Scientist: A phenylalanine with an arginine one helical turn away marks this site on a DUF2312 domain-containing protein from Hyphomicrobiales. The binder is an 88-residue minibinder with two helices.

The target is: MDKTTLLTLFTEARRRAEAGDLDIMAQYEIIRELEKQGLPSEKARAILARLIEAQDIDLAEMERLLDVMDQG

The starting binder is: MRRRRRRRRRREEDEDEEEERRRRRERELEVERQERLPKIIERLKAAIEVLKKFLESGGVSPEDKEIVKKEIDEIKKELEEVEERLKR

A model of the two together, with the target as the first chain:
């Protein structure tokens, strides 16, 4: 894999993971507010689980690409 | 009469149990949120170090060098924001 392609893939994965961080933190606040008001939160918690799973994929890709960059 | 009082009391006990479960879930959710911040910080710091090594490694085009420098700056900005949230 050439260096330009490696950098492009890493940058894209990092930006997706960063967007995921923002979405996850916002979702925590949504759940917190629903539960504080005694409102149903099951769907909101399911969304959080899906956001975390999606981010885990992006984080694994970032880590793989960082390992490739570090090796050479 | 007394039977009606007992049924009301059982409903109140069920409501108290549900409220305690809700509060426990809320506490657990907050712990999960707080535990993410140090992991994010560690990950961002590691990314910066690898990108610095990549930048110094040679064979990187001038265009890619600018992309790496911009990426490092963006990560440093994110790192500052997360570190500020952790101080709370």
């Amino acid at each position: 894999m050439d260096k330009t392609t490696l950098l492009t893939l890493f940058t894209e994965a990092r930006r997706r993971a960063e967007a995921g961080d923002l979405d996850i933190m916002a979702q925590y606040e949504i759940i917190r507010e629903l539960e504080k008001q005694g409102l149903p939160s099951e769907k909101a918690r399911a969304i959080l689980a899906r956001l975390i799973e999606a981010q885990d994929i992006d984080l694994a890709e970032m880590e793989r690409l960082l390992d490739v960059m570090d090796q050479g | 009469m007394r039977r009606r009082r007992r049924r009301r009391r059982r409903r109140e006990e069920d409501e108290d149990e549900e409220e305690e479960r809700r509060r426990r879930r809320e506490r657990e959710l907050e712990v999960e949120r707080q535990e993410r911040l140090p992991k994010i910080i560690e990950r961002l710091k590691a990314a910066i170090e690898v990108l610095k090594k990549f930048l110094e490694s040679g064979g990187v085009s001038p265009e890619d060098k600018e992309i790496v420098k911009k990426e490092i700056d963006e990560i440093k900005k994110e790192l500052e924001e997360v570190e500020e949230r952790l101080k709370r």

Colleague: Every structure and outcome here is a computed prediction, with no laboratory measurement behind it.

Scientist: What does L51→V/E71→Y/E74→D/E78→D do to the binder?

Colleague: It is predicted to diminish binding greatly. Originally, binder L51 rests against target F10, and all three glutamates form salt bridges with target R14. The variant cannot be placed reliably, so no single replacement takes the blame.

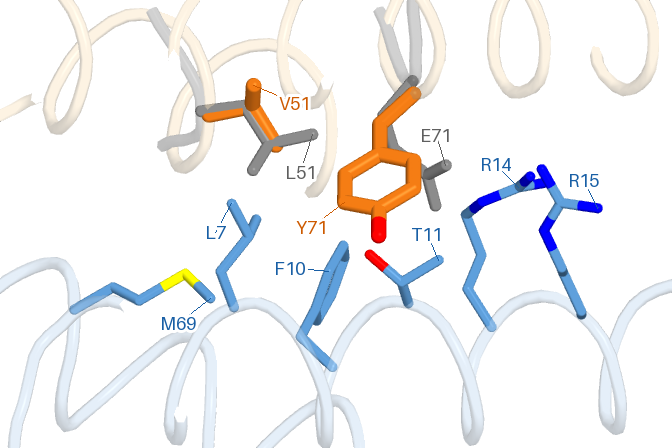
E71→Y and L51→V laid onto the earlier pose near target F10 and R14, with old side chains gray, new ones orange and target residues blue. Only one of the repeated predictions is pictured each time, with dashes for its possible hydrogen bonds; the text goes by what most predictions agree on, which may be fewer bonds.

Scientist: And E32→R/A47→Q/L51→Q/I75→L?

Colleague: Predicted binding diminishes. Both glutamines touch target F10, where polar amides may suit the ring poorly. A hydrogen bond to target K3 and a salt bridge to target R14 also disappear.

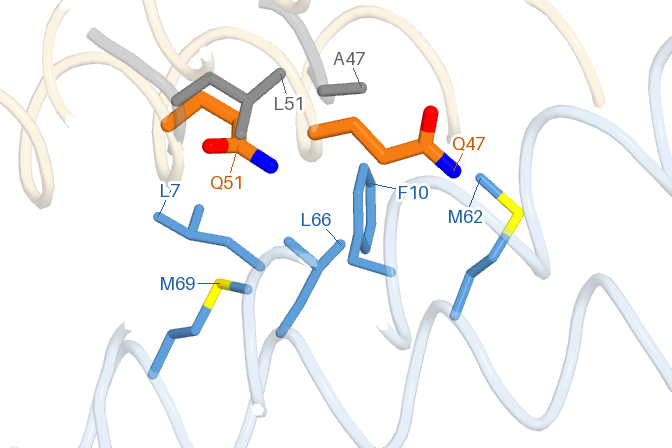
A47→Q and L51→Q beside target F10 and L66.

Scientist: What about R25→M/L29→M/V50→D/E71→K?

Colleague: This round is predicted to diminish binding sharply. No dependable pose emerges, but repulsion is plausible: binder position 50 turns negative beside target D70, and position 71 turns positive beside target R14.

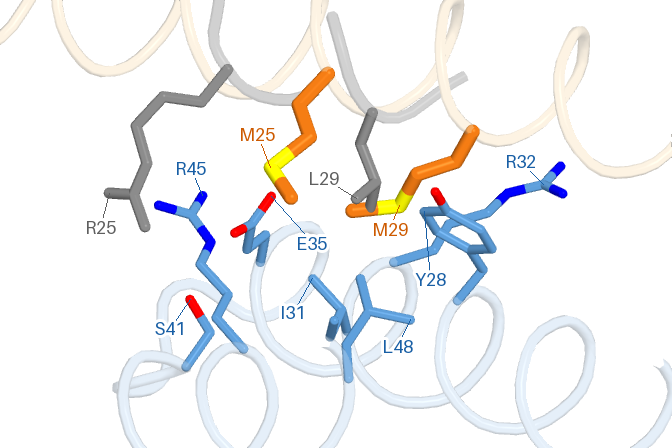
L29→M and R25→M near target Y28, I31 and E35.

Scientist: How does R43→K/S57→M/E71→Y/I75→L fare?

Colleague: Modelled binding diminishes greatly. Binder Y71 lies against target L7 and T11 without the glutamate's salt bridge, while binder M57 loses serine's hydrogen bond to target K3. Binder L51 also leaves target F10, suggesting a disturbed fit.

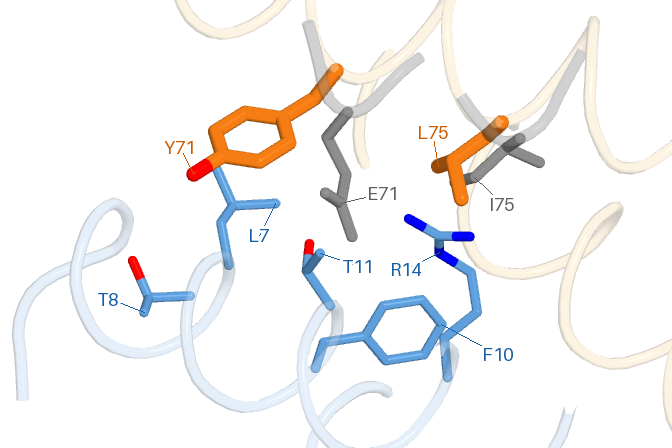
E71→Y and I75→L near target L7, T11 and R14, with the old binder laid onto the new pose.

Scientist: And D64→Q/E74→I?

Colleague: Predicted binding holds steady, so the starting design remains the parent sequence. Binder Q64 keeps the hydrogen bond to target T4. The isoleucine gives up salt bridges to target R14 and R15, which seem dispensable here.

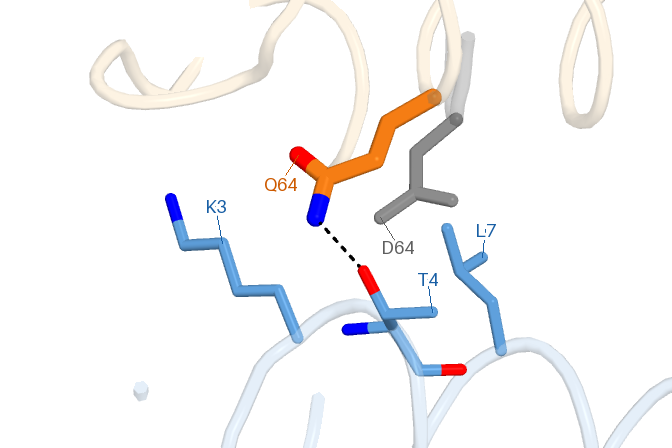
D64→Q beside target T4 and L7.

Scientist: What comes of I40→Y/E78→D?

Colleague: The pair is predicted to boost binding, and both enter the parent sequence. On helix 1, the larger Y40 reaches target L59 as well as D21, and binder R43 gains a salt bridge to target E63. On helix 2, the shorter D78 loses its bridge to target R14. The ring's added packing is a plausible cause, though neither replacement is isolated.

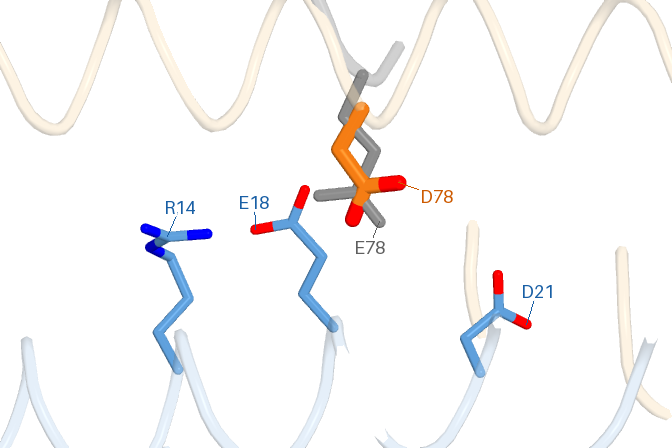
E78→D near target R14, E18 and D21.

Scientist: From there, R5→L/Y40→F/E84→K/R85→A?

Colleague: Little change in binding is expected. Binder F40 covers target A17, E18, D21 and L59, suggesting the hydroxyl is optional. Binder A85 loses arginine's contacts with target D21 and M25, while positions 5 and 84 have no lasting partners.

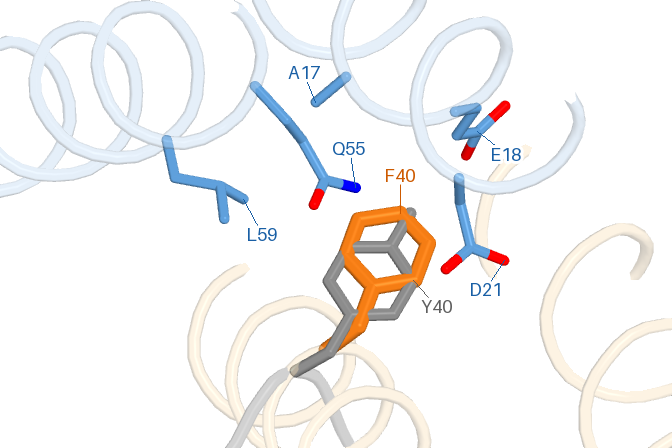
Y40→F among target A17, E18, D21 and L59.

Scientist: And R25→Y/V50→N/F54→T/E71→D?

Colleague: Predicted binding stays level. Binder Y25 lies against target Y28, I31 and R32, perhaps offsetting the loss of binder F54's packing against target K3 and M69. Binder D71 still pairs with target R14.

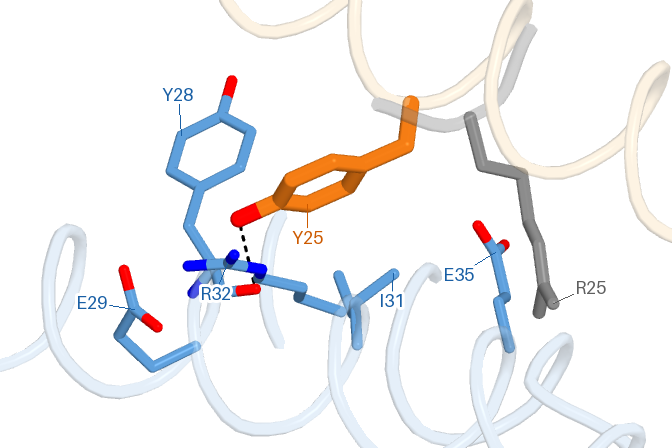
R25→Y near target Y28, I31 and R32, with the old binder laid onto the new pose.

Scientist: What about K53→R/E71→V?

Colleague: It makes no clear difference to modelled binding. Binder R53 preserves the salt bridge to target D70. The valine only grazes target F10, T11 and R14, so the glutamate's bridge appears unnecessary in this parent sequence.

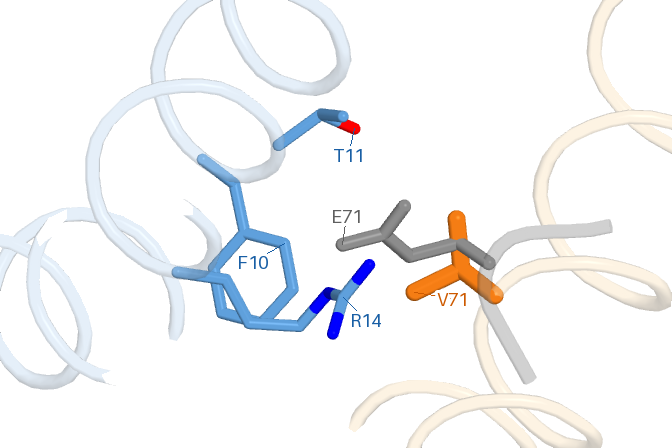
E71→V beside target F10, T11 and R14.

Scientist: And I67→R/D78→N?

Colleague: Binding is predicted to stay similar. Binder R67 keeps contact with target L7 and adds a hydrogen bond to target T8, while N78 removes a negative charge near target E18 and D21. Both look helpful, so the contacts don't explain the tie.

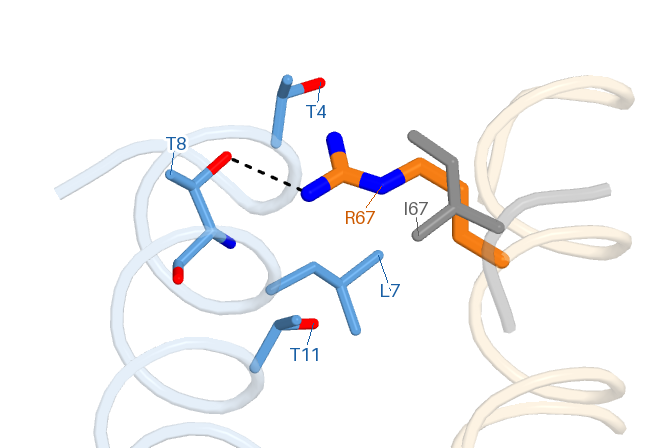
I67→R near target L7 and T8.

Scientist: What does V50→I/I67→T do?

Colleague: It leaves predicted binding about the same. Binder position 50 still meets target L66 and D70, and position 67 still meets target L7, suggesting some latitude in size.

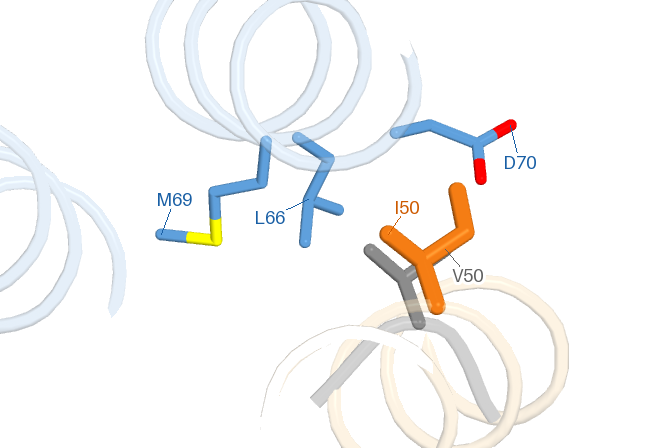
V50→I beside target L66, M69 and D70.

Scientist: And R22→S/E26→S/V50→L/L51→M?

Colleague: This round is predicted to be neutral. Binder L50 and M51 preserve hydrophobic contact with target L66 and F10, respectively. Binder S22 adds a hydrogen bond to the backbone of target E35, without evident net benefit.

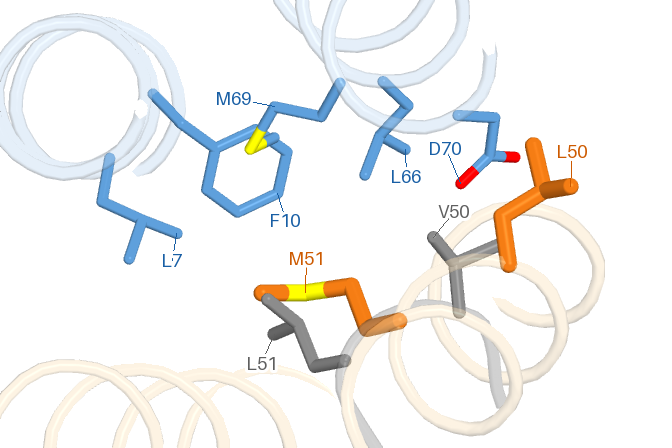
V50→L and L51→M near target F10, L66 and M69.

Scientist: How about F54→I/I75→H?

Colleague: Computed binding hardly moves. Binder I54 keeps target M69 but loses target K3. Binder H75 rests against target F10 and R14 as isoleucine does, so its ring seems an adequate substitute.

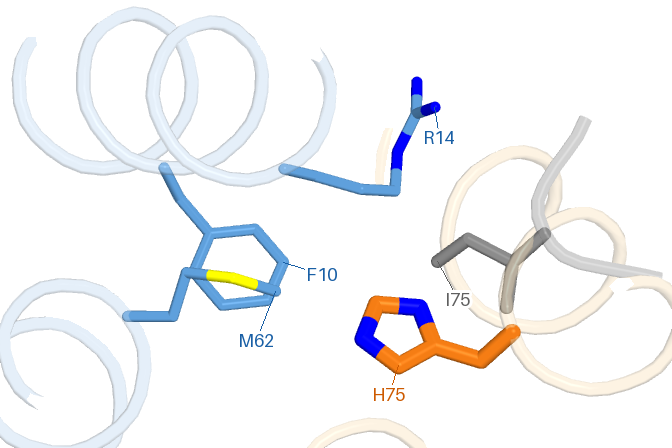
I75→H beside target F10 and R14.

Scientist: And R25→K/Y40→F?

Colleague: Expected binding is much the same. The phenylalanine again adds contacts with target A17 and E18, but salt bridges disappear between binder position 25 and target E42, and between binder R43 and target E63. These changes may cancel.

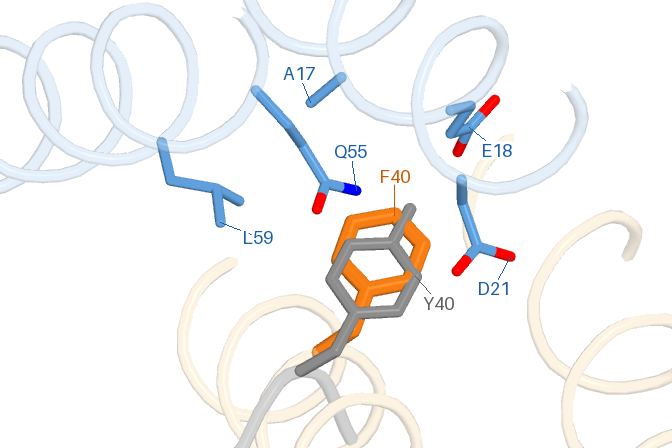
Y40→F near target A17, E18, D21 and L59.

Scientist: What follows from R33→E/D64→E/I67→Y/I75→K?

Colleague: Binding is predicted to diminish greatly. Binder positions 64 and 67 lose their hold on target T4 and L7, and binder K75 leaves target F10 and R14 to pair with target E18. That bridge, and another from binder E33 to target R32, apparently cannot replace helix 2's packing.

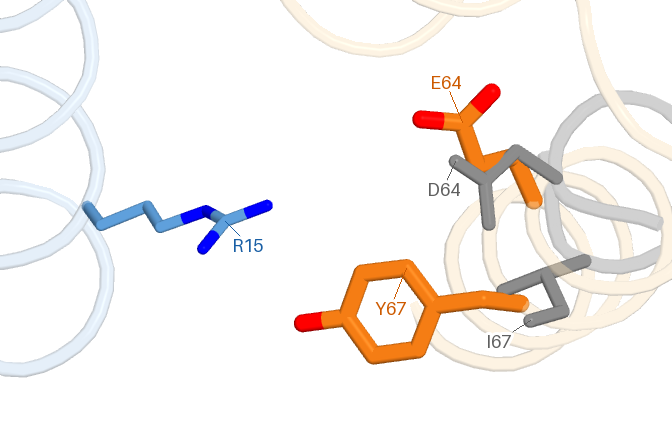
D64→E and I67→Y with target R15, with the old binder laid onto the new pose.

Scientist: And R36→Y/A46→R/I67→R/R85→E?

Colleague: Together they are predicted to boost binding, and all four join the parent sequence. Binder Y36 gives up a salt bridge to target D56, but rests against target I24 and hydrogen-bonds to target D21 and Q55. Where alanine has no stable contact, binder R46 reaches the target's acidic E63, D67 and D70. Binder R67 again bonds to target T8, while binder E85 loses a bridge to target D21 and sits near the like-charged target E29. The credit belongs to the set.

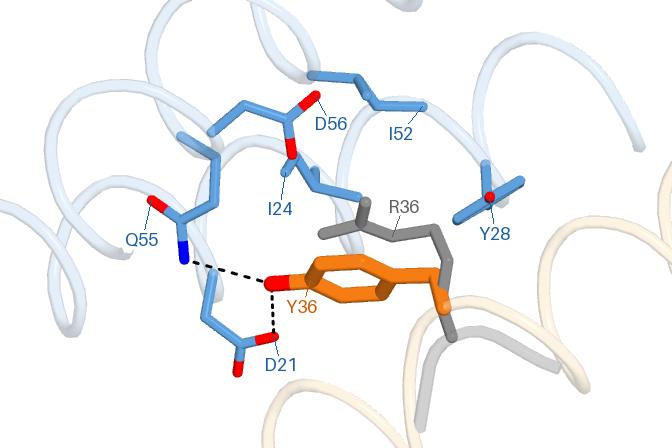
R36→Y among target D21, I24, Q55 and D56.

Scientist: From that parent sequence, R43→Y/V50→H/K53→Q/D78→E?

Colleague: Predicted binding is essentially unchanged. Binder Y43 keeps packing against target L59 and E63. Binder H50 hydrogen-bonds to target D70, possibly compensating as binder positions 46 and 53 lose their bridges to it.

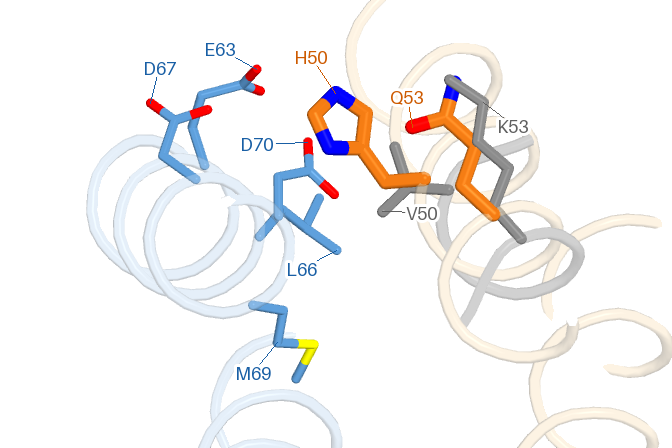
V50→H and K53→Q near target L66 and D70.

Scientist: What about R10→E/L29→I/R46→G/D78→Q?

Colleague: No real shift in binding is predicted. Binder I29 retains target Y28 and I31. Glycine erases all of binder R46's salt bridges, so either they matter less than they appear to, or removing binder D78's repulsion compensates.

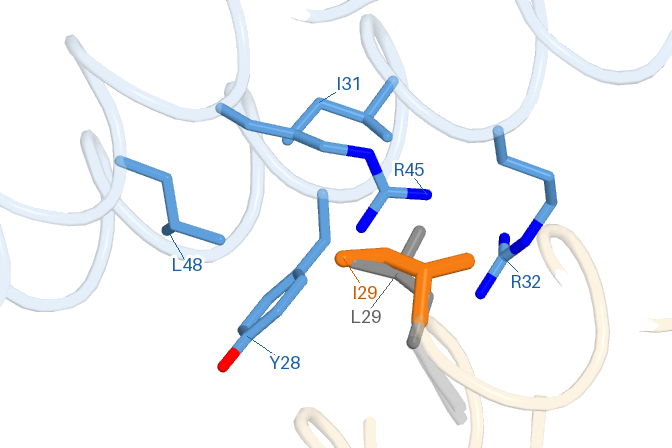
L29→I beside target Y28, I31 and R32.

Scientist: And E32→Q/R43→I?

Colleague: Modelled binding remains comparable. Binder Q32 meets target I52, and binder I43 lies against target L59, M62 and E63. Hydrophobic packing may stand in for the arginine's lost salt bridge.

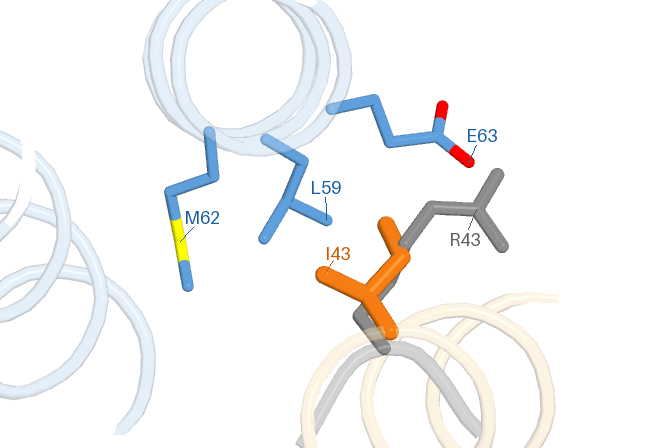
R43→I near target L59, M62 and E63.

Scientist: Which design comes out best overall?

Colleague: The one carrying R36→Y/I40→Y/A46→R/I67→R/E78→D/R85→E. It has a confidently modelled interface, and the set is predicted to boost binding greatly over the start.

Its sequence is: MRRRRRRRRRREEDEDEEEERRRRRERELEVERQEYLPKYIERLKRAIEVLKKFLESGGVSPEDKERVKKEIDEIKKDLEEVEEELKR

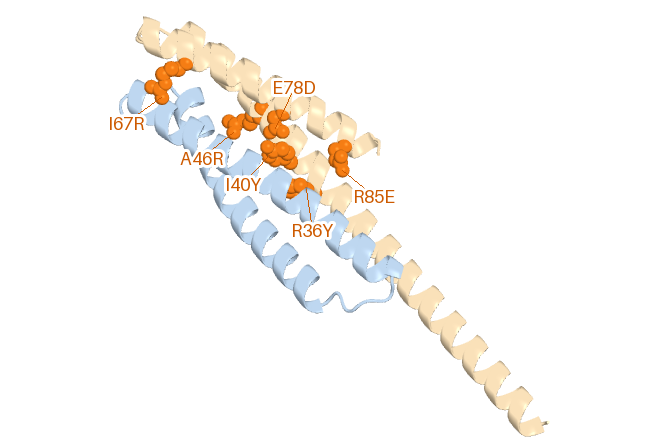
The final complex, with the target pale blue, the binder pale orange and side chains that differ from the start as orange spheres.

Scientist: So what does this target want from a binder?

Colleague: The predictions favor packing along both binder helices. On helix 1, that means aromatic rings at 36 and 40 facing target D21, I24 and L59, an aliphatic side chain at 29 against target Y28, and nonpolar ones at 47 and 51 against target F10. Positive residues at binder 43, 46 and 53 complement the target's acidic patch, though individual salt bridges seem expendable.

On helix 2, they favor a hydrogen-bonding residue at 64 for target T4, a side chain at 67 that lies against target L7, and isoleucine or histidine at 75 against target F10 and R14. Binder position 71 accepts glutamate, aspartate or valine.

They argue against tyrosine or lysine at 71, aspartate at 50, glutamines beside target F10, and combinations that pull helix 2 off target L7 and F10. Each of those warnings is an inference from replacements made together.